An arginine on a loop of Tse2, a toxin from Pseudomonas aeruginosa, meets a tyrosine, a lysine and an aspartate of the 77-residue minibinder we start from. Several more arginines surround it, making a positively charged site that is interspersed with hydrophobic side chains and exposed backbone.

The target sequence: MSYDYEKTSLTLYRAVFKANYDGDVGRYLHPDKELAEAAEVAPLLHPTFDSPNTPGVPARAPDIVAGRDGLYAPDTGGTSVFDRAGVLRRADGDFVIPDGTDIPPDLKVKQDSYNKRLQATHYTIMPAKPMYREVLMGQLDNFVRNAIRRQWEKARGL

The starting binder: GLPSLEDVRTAEELLAFLAELIRLVREGGMAAFGITREQLEAAKDAAERYIAEKPDANQLEQARIEEAREEIEEILQ

Backbone model:
């Protein structure tokens, strides 16, 4: 039996704000082979599941919301990525999902809107079917691993 | 009427407020609506504070709010 995974058809960029992570995620801006083989990865593609209020700051909706059954379904939100680097100018850099990266079969990447001023198209990484939060997080981590492996392959000309 | 920054409670409302303020200035001019430079500076500062305090979530909203902040900065030139 052979498996044909859907692959990204373009390079996508996820803005990274180092302050949002407990570890030094700077390695993910320039991954190496050791990182490509790591069992655990930083949660760079996790959406916001909760949006706690910060006094004096307008409230923010979560990136994705579960249904009544506690499952995260297609078209209920997801993780923002763009087809251009540097869209969020205050980020420390972008995590790169190269063209040809395997999309985990339980995820999909949906093209959303073009923003003329930013000259960039927004895409949403989302569940392809209903799933619990932990499953979604695991699939998003798989997508990070796939992207790092693809970056490594491209850097070596493979 | 003139939008009020003190009534903004959510990021969606912030973006709507910024968009409407920019529209009024671009289409009718500051004087026609009693819009002051101080109000534009306050709106820019609110966008700046939002971006600084919530950098990690809903990156589409942040990109749009940053775009609005830049537009206000251009108006203030």
């Amino acid at each position: 039996m052979s498996y044909d995974y859907e692959k990204t058809s373009l390079t996508l960029y996820r803005a990274v704000f180092k302050a949002n992570y407990d570890g030094d995620v700077g390695r993910y801006l320039h991954p190496d082979k050791e990182l490509a083989e790591a069992a655990e990865v930083a949660p760079l593609l996790h959406p916001t599941f909760d949006s706690p209020n910060t006094p004096g700051v307008p409230a923010r909706a979560p990136d994705i919301v579960a249904g009544r059954d506690g499952l995260y379904a297609p078209d209920t939100g997801g993780t923002s990525v763009f087809d251009r680097a540097g869209v969020l100018r205050r980020a420390d850099g972008d995590f790169v999902i190269p063209d040809g990266t395997d999309i985990p079969p339980d995820l999909k990447v949906k093209q959303d809107s073009y923003n003329k001023r930013l000259q960039a198209t927004h895409y949403t990484i989302m569940p392809a079917k209903p799933m619990y939060r932990e499953v979604l997080m695991g699939q998003l981590d798989n997508f990070v691993r796939n992207a790092i492996r693809r970056q490594w392959e491209k850097a070596r000309g493979l | 009427g003139l939008p009020s920054l003190e009534d903004v409670r959510t990021a969606e409302e912030l973006l709507a407020f910024l968009a409407e303020l920019i529209r009024l200035v671009r289409e009718g001019g500051m004087a026609a609506f009693g819009i002051t430079r101080e109000q534009l500076e306050a709106a820019k500062d609110a966008a700046e504070r939002y971006i600084a305090e919530k950098p990690d979530a809903n990156q589409l909203e942040q990109a749009r709010i940053e775009e609005a902040r830049e537009e206000i900065e251009e108006i203030l030139q």

All structures and binding changes described here are computational predictions, not experimental observations. Each round edits the best design so far, called the parent, and is compared with it.

Round 1 tries T10->N/E67->D. In the binder, loop residue T10 only grazes target P58 and A59, while E67 on helix 3 hydrogen-bonds to target N115 and rests against R117. The pair ranks worse and is dropped. N10 leans on target A59, and D67 meets target L118 and forms a salt bridge with R117, which binder E74 loses. The new bridge may merely replace the old one, though neither edit is isolated.

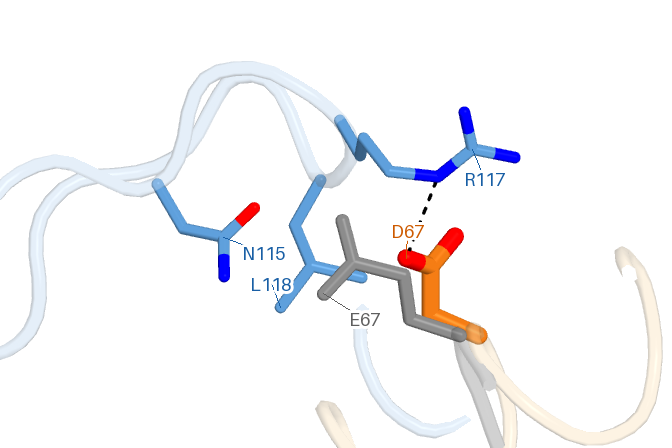
E67->D beside target N115, R117 and L118, with the old side chain gray, the new one orange and target residues blue. Throughout, dashed lines are the polar contacts of just the one model drawn; the text counts only contacts that most of the models share.

Round 2 makes K54->N/P55->L in the loop between helices 2 and 3. K54 lies against target R60, and P55 brushes target F17 and N20. This design ranks better and becomes the parent. N54 hydrogen-bonds to target R60, while L55 covers target F17 and bonds to N20 through its backbone. Removing a positive charge beside an arginine and covering an aromatic ring could both help.

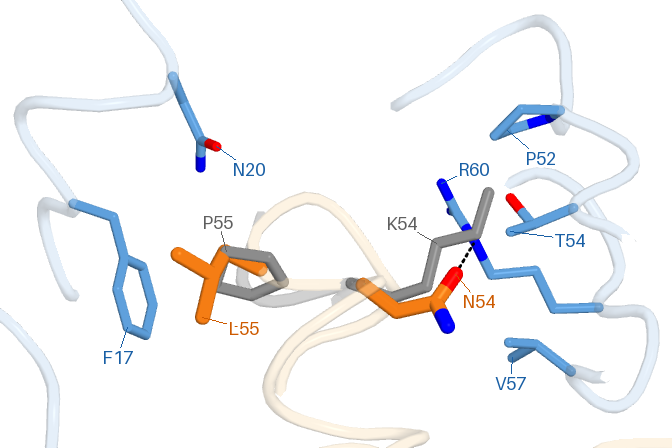
K54->N/P55->L with target F17, N20, V57 and R60.

Round 3 combines Y50->T/D56->W/E66->W/E70->K. Y50 sits against target P58, and the three acids form salt bridges with target R60, R90 and R89, respectively. The result ranks far worse, and the binder cannot be placed reliably. Trading acids for bulky or positive side chains plausibly suits this basic surface poorly.

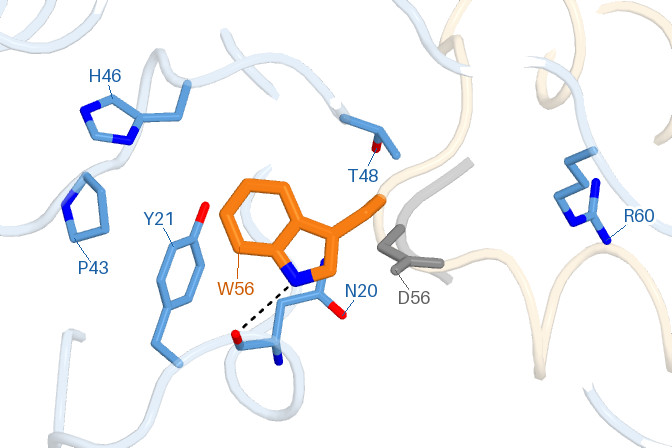
D56->W among target N20, Y21, H46, T48 and R60.

Round 4 tests L55->I alone, changing the leucine that contacts target F17 and N20. It ranks worse, so leucine stays. Isoleucine still reaches both, but binder N54 loses its hydrogen bond to target R60, and binder Q62 leaves target F17. Branching nearer the backbone may nudge the loop out of position.

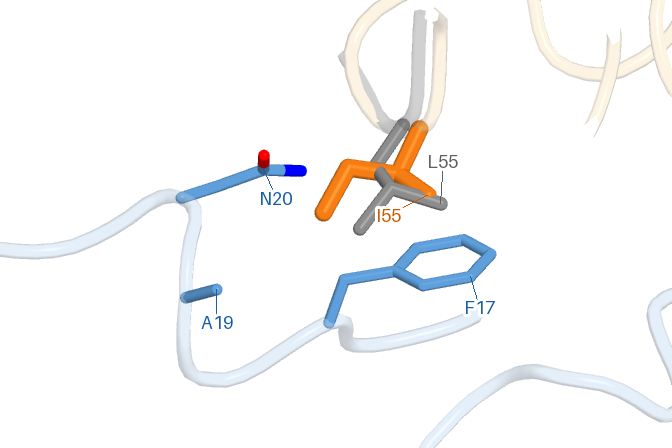
L55->I next to target F17, A19 and N20.

In round 5, N58->Y replaces a loop residue that hydrogen-bonds to target D63 through both backbone and side chain. The design ranks far worse. Tyrosine keeps the backbone bond and presses against target D63, S80 and H122, but the side-chain bond is gone. A large ring seems a poor substitute for a compact polar group here.

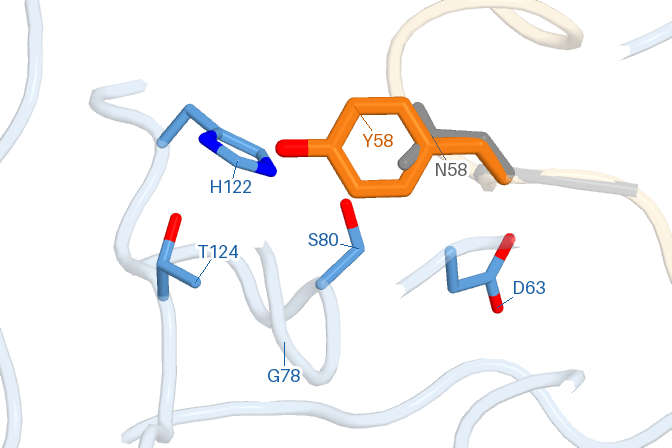
N58->Y with target D63, S80 and H122.

Round 6 brings L55->I/N58->D/L60->N/E67->D. In the parent, L55 contacts target F17 and N20, N58 bonds to target D63, L60 lies against target F82 and H122, and E67 touches target R117. The combination ranks better, and all four edits carry forward. I55 and N60 keep their predecessors' partners. D58 hydrogen-bonds to target S80 despite the like charge of D63 nearby, and D67 forms a salt bridge with target R117. Extra negative charge may suit the site, but no edit can claim the credit. Since L55->I hurts on its own, it may be a passenger or depend on its new neighbors.

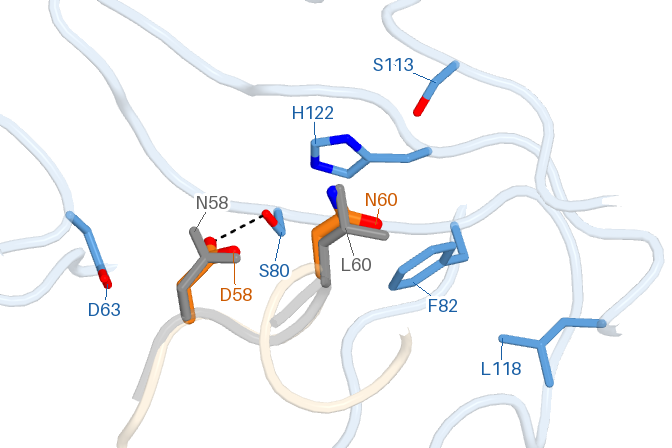
N58->D/L60->N near target D63, S80, F82 and H122.

Round 7 pairs A16->P/Q59->L. A16, in helix 1, has no lasting target contact. Q59, at the start of helix 3, nestles against target R14, A15 and L88 and hydrogen-bonds to the A15 backbone. This variant ranks far worse, with no dependable binding geometry. Proline could disrupt the helix, and leucine's side chain cannot make the glutamine's bond.

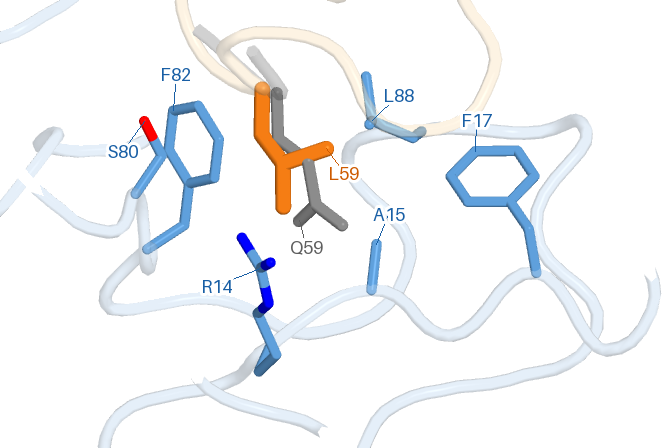
Q59->L with target R14, A15, F17 and L88.

The edits in round 8 are R9->E/A57->S/N60->D/Q62->E. R9 bonds backbone to backbone with target A59, A57 touches target R60, N60 meets target F82 and H122, and Q62 rests on target L88. Together they rank far worse, and no trustworthy complex emerges. Even on a basic target, acids may be costly beside hydrophobic residues, where they would shed water without an arginine to pair with.

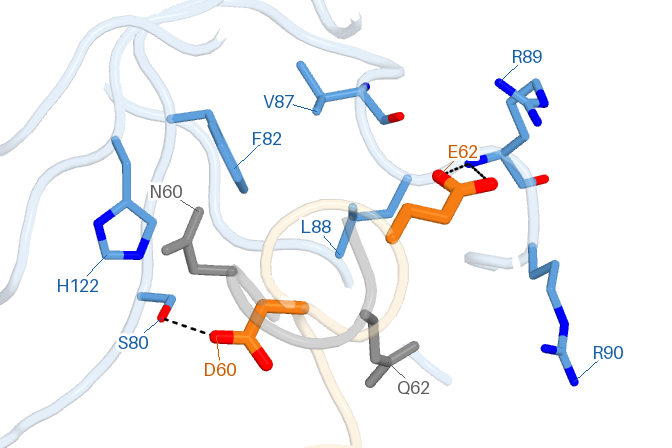
N60->D/Q62->E near target F82, L88, R89, R90 and H122.

Round 9 makes A57->G, removing the methyl group from a loop residue that contacts target R60. It ranks slightly better and gives the new parent. Glycine hardly reaches target R60 or D63, but binder R49 and Y50 settle onto target V57, and Y50 regains target P58. A more flexible loop may let helix 2 sit closer.

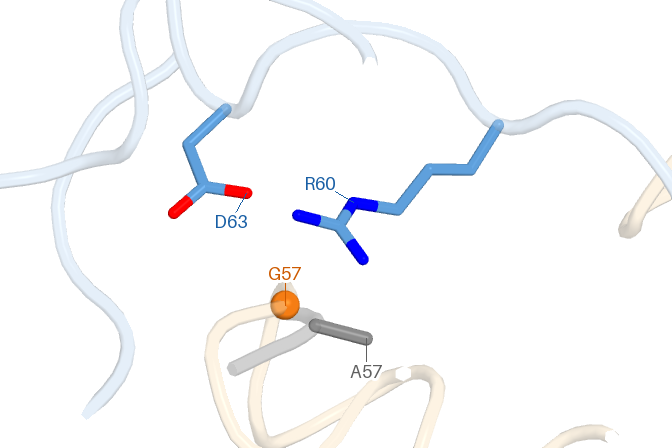
A57->G beside target R60 and D63.

Round 10 tries T10->V/I51->D. T10 skims target P58 and A59, while I51 on helix 2 lies against target R90. The pair ranks worse. Valine remains peripheral, and D51 finds no steady partner. Binder E48 and E66 both lose their salt bridges to target R90, suggesting that isoleucine helps hold that arginine in place.

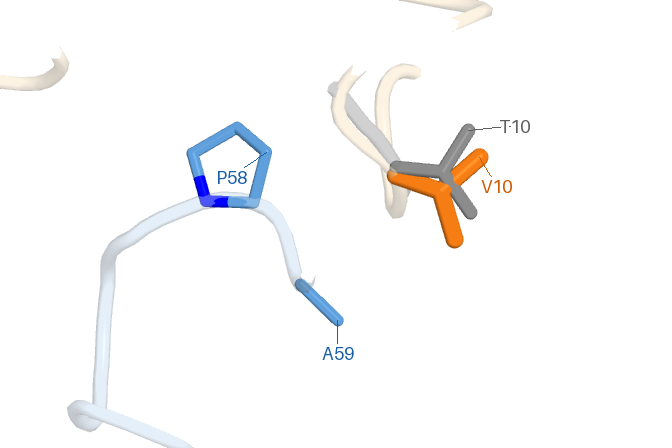
T10->V beside target P58 and A59.

Round 11 applies E48->Q/R49->N/I55->F/G57->Q. E48 pairs with target R90, R49 contacts target G56 and V57, I55 sits on target F17 and N20, and G57 grazes target R60 and D63. Against the parent, this ranks far worse. F55 adds target A19 and Q57 bonds to target R14 and T48, but Q48 loses the salt bridge, N49 makes only faint contact, and binder N54 lets go of target R60. The new contacts apparently cannot repay those losses.

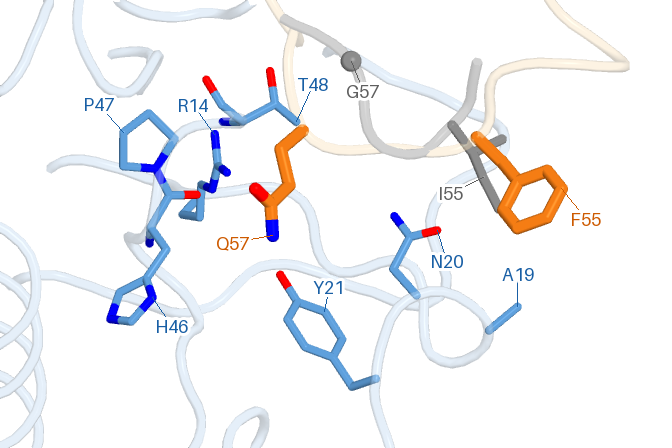
I55->F/G57->Q with target R14, A19, N20 and T48.

Round 12 makes E53->I/Q59->L. E53 on helix 2 touches target V57, and Q59 holds the backbone of target A15, between R14 and L88. The design ranks far worse, leaving its placement uncertain. The leucine shared with round 7 is the natural suspect, although neither round tests it alone.

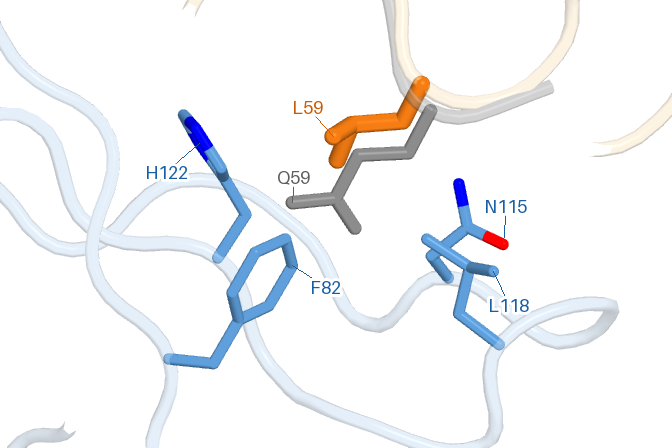
Q59->L with target F82, N115, L118 and H122, the old binder overlaid on the new pose.

Round 13 combines Y50->I/N54->P/D58->Y/N60->L. Y50 covers target V57 and P58, N54 bonds to target R60, D58 bonds to target D63 and S80, and N60 meets target F82 and H122. These edits rank far worse. I50 contacts target P58 and R60, P54 moves to target A19 and N20, Y58 reaches target T48 and P52, and L60 retains only target H122. Binder I55 also leaves target F17. The loop appears rearranged, which fits the earlier trouble with tyrosine at 58.

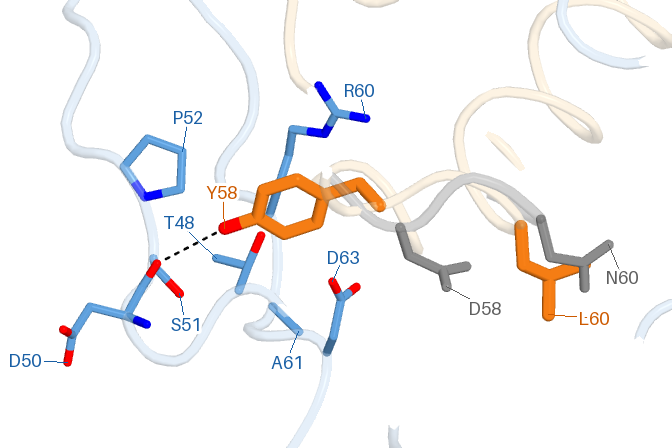
D58->Y/N60->L with target T48, D50, P52, R60 and D63.

In round 14, D56->T/E66->T replaces the acids paired with target R60 and R90. The variant ranks far worse. T56 still hydrogen-bonds to target R60, but T66 has no stable contact, and binder E48 also loses its bridge to target R90. Short neutral side chains probably cannot replace the charge pairing at one or both positions.

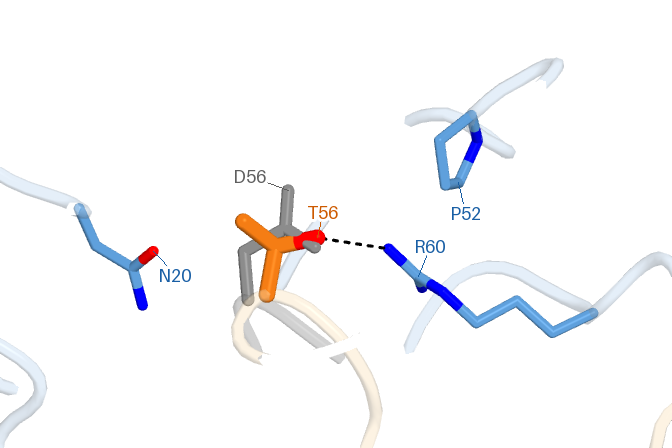
D56->T near target N20, P52 and R60.

Round 15 tests N54->F/D58->N, at residues whose side chains hydrogen-bond to target R60 and S80, respectively. It ranks worse. F54 lies against target F17 and R60, while N58 bonds to target D63 in place of S80. Binder I55 loses target F17, so the new ring may be displacing a neighbor as well as giving up a hydrogen bond.

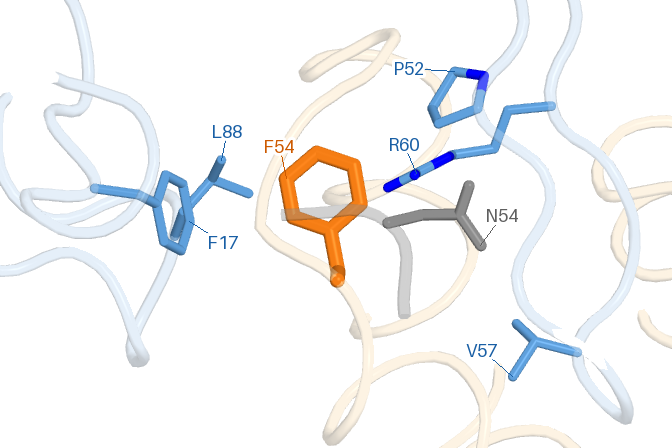
N54->F among target F17, V57, R60 and L88.

Round 16 introduces Y50->W/E74->W. Y50 rests on target V57 and P58, and E74 on helix 3 forms a salt bridge with target R117. The design ranks about the same, and the parent stays. W50 keeps both partners, adds target R60 and bonds to the backbone of P58. W74 has no steady contact, but binder D67 and E71 now pair with target R117. Gains and losses may cancel, or both positions may simply be tolerant.

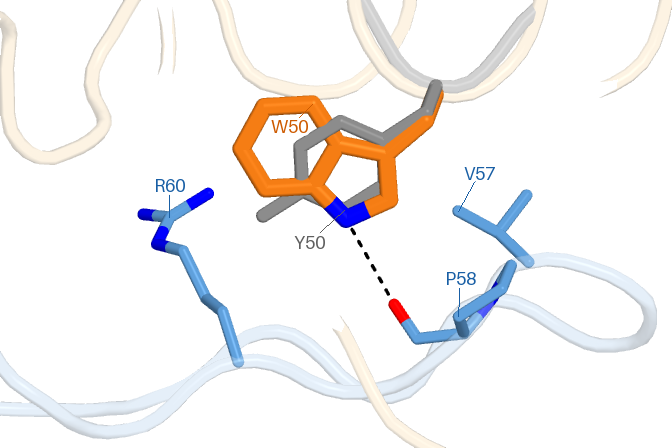
Y50->W beside target V57, P58 and R60.

Round 17 makes the single edit Q59->I, at the glutamine contacting target R14, A15 and L88. It ranks far worse. The binder shifts, taking I59 over to target F82, L118 and H122, and binder R9 and A11 lose their backbone bonds to target A59. Together with the leucine variants, this suggests that glutamine's shape and hydrogen bond help position the whole binder.

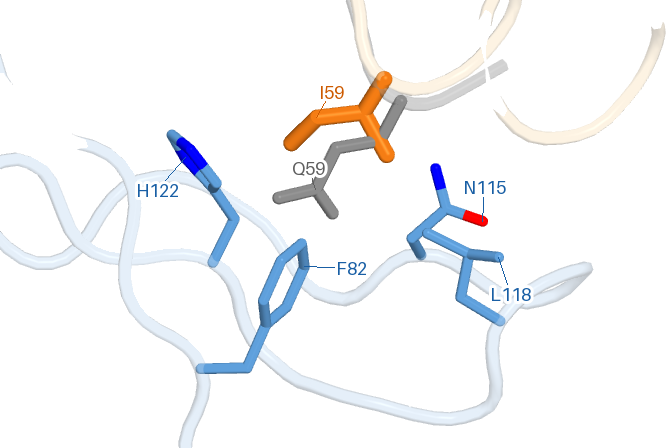
Q59->I with target F82, N115, L118 and H122, the old binder overlaid on the new pose.

The best design is the one from round 9, carrying K54->N/P55->I/A57->G/N58->D/L60->N/E67->D. It ranks far better than the start, and its interface is predicted with confidence.

Its sequence: GLPSLEDVRTAEELLAFLAELIRLVREGGMAAFGITREQLEAAKDAAERYIAENIDGDQNEQARIEDAREEIEEILQ

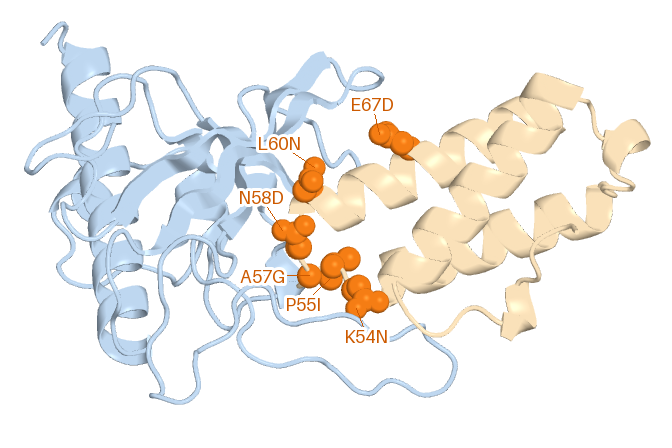
The final complex, with the target pale blue, the binder pale orange and side chains that differ from the start as orange spheres.

The predictions favor an interface built around binder positions 54 to 60. Glutamine at 59, bonded to the backbone of target A15, is the clearest preference. Around it they favor a small polar residue at 58, an aliphatic side chain at 55 against target F17, and, slightly, glycine at 57. At 55, leucine beats isoleucine in the only direct comparison. Asparagine at 54, bonded to target R60, also looks useful, though it is only tested alongside other edits.

Grouped edits further suggest keeping acids at binder 56 for target R60 and at 48 and 66 for target R90, with a hydrophobic residue at 51 supporting the latter. Binder 50 appears to accept either tyrosine or tryptophan, and several acids on helix 3 can serve target R117. The predictions argue against aliphatic residues at 59 and tyrosine at 58 and, less directly, against removing the acids paired with target R60 and R90 or adding acids beside target F82 and L88. Extra contacts do little for predicted binding when they cost a well-placed polar bond.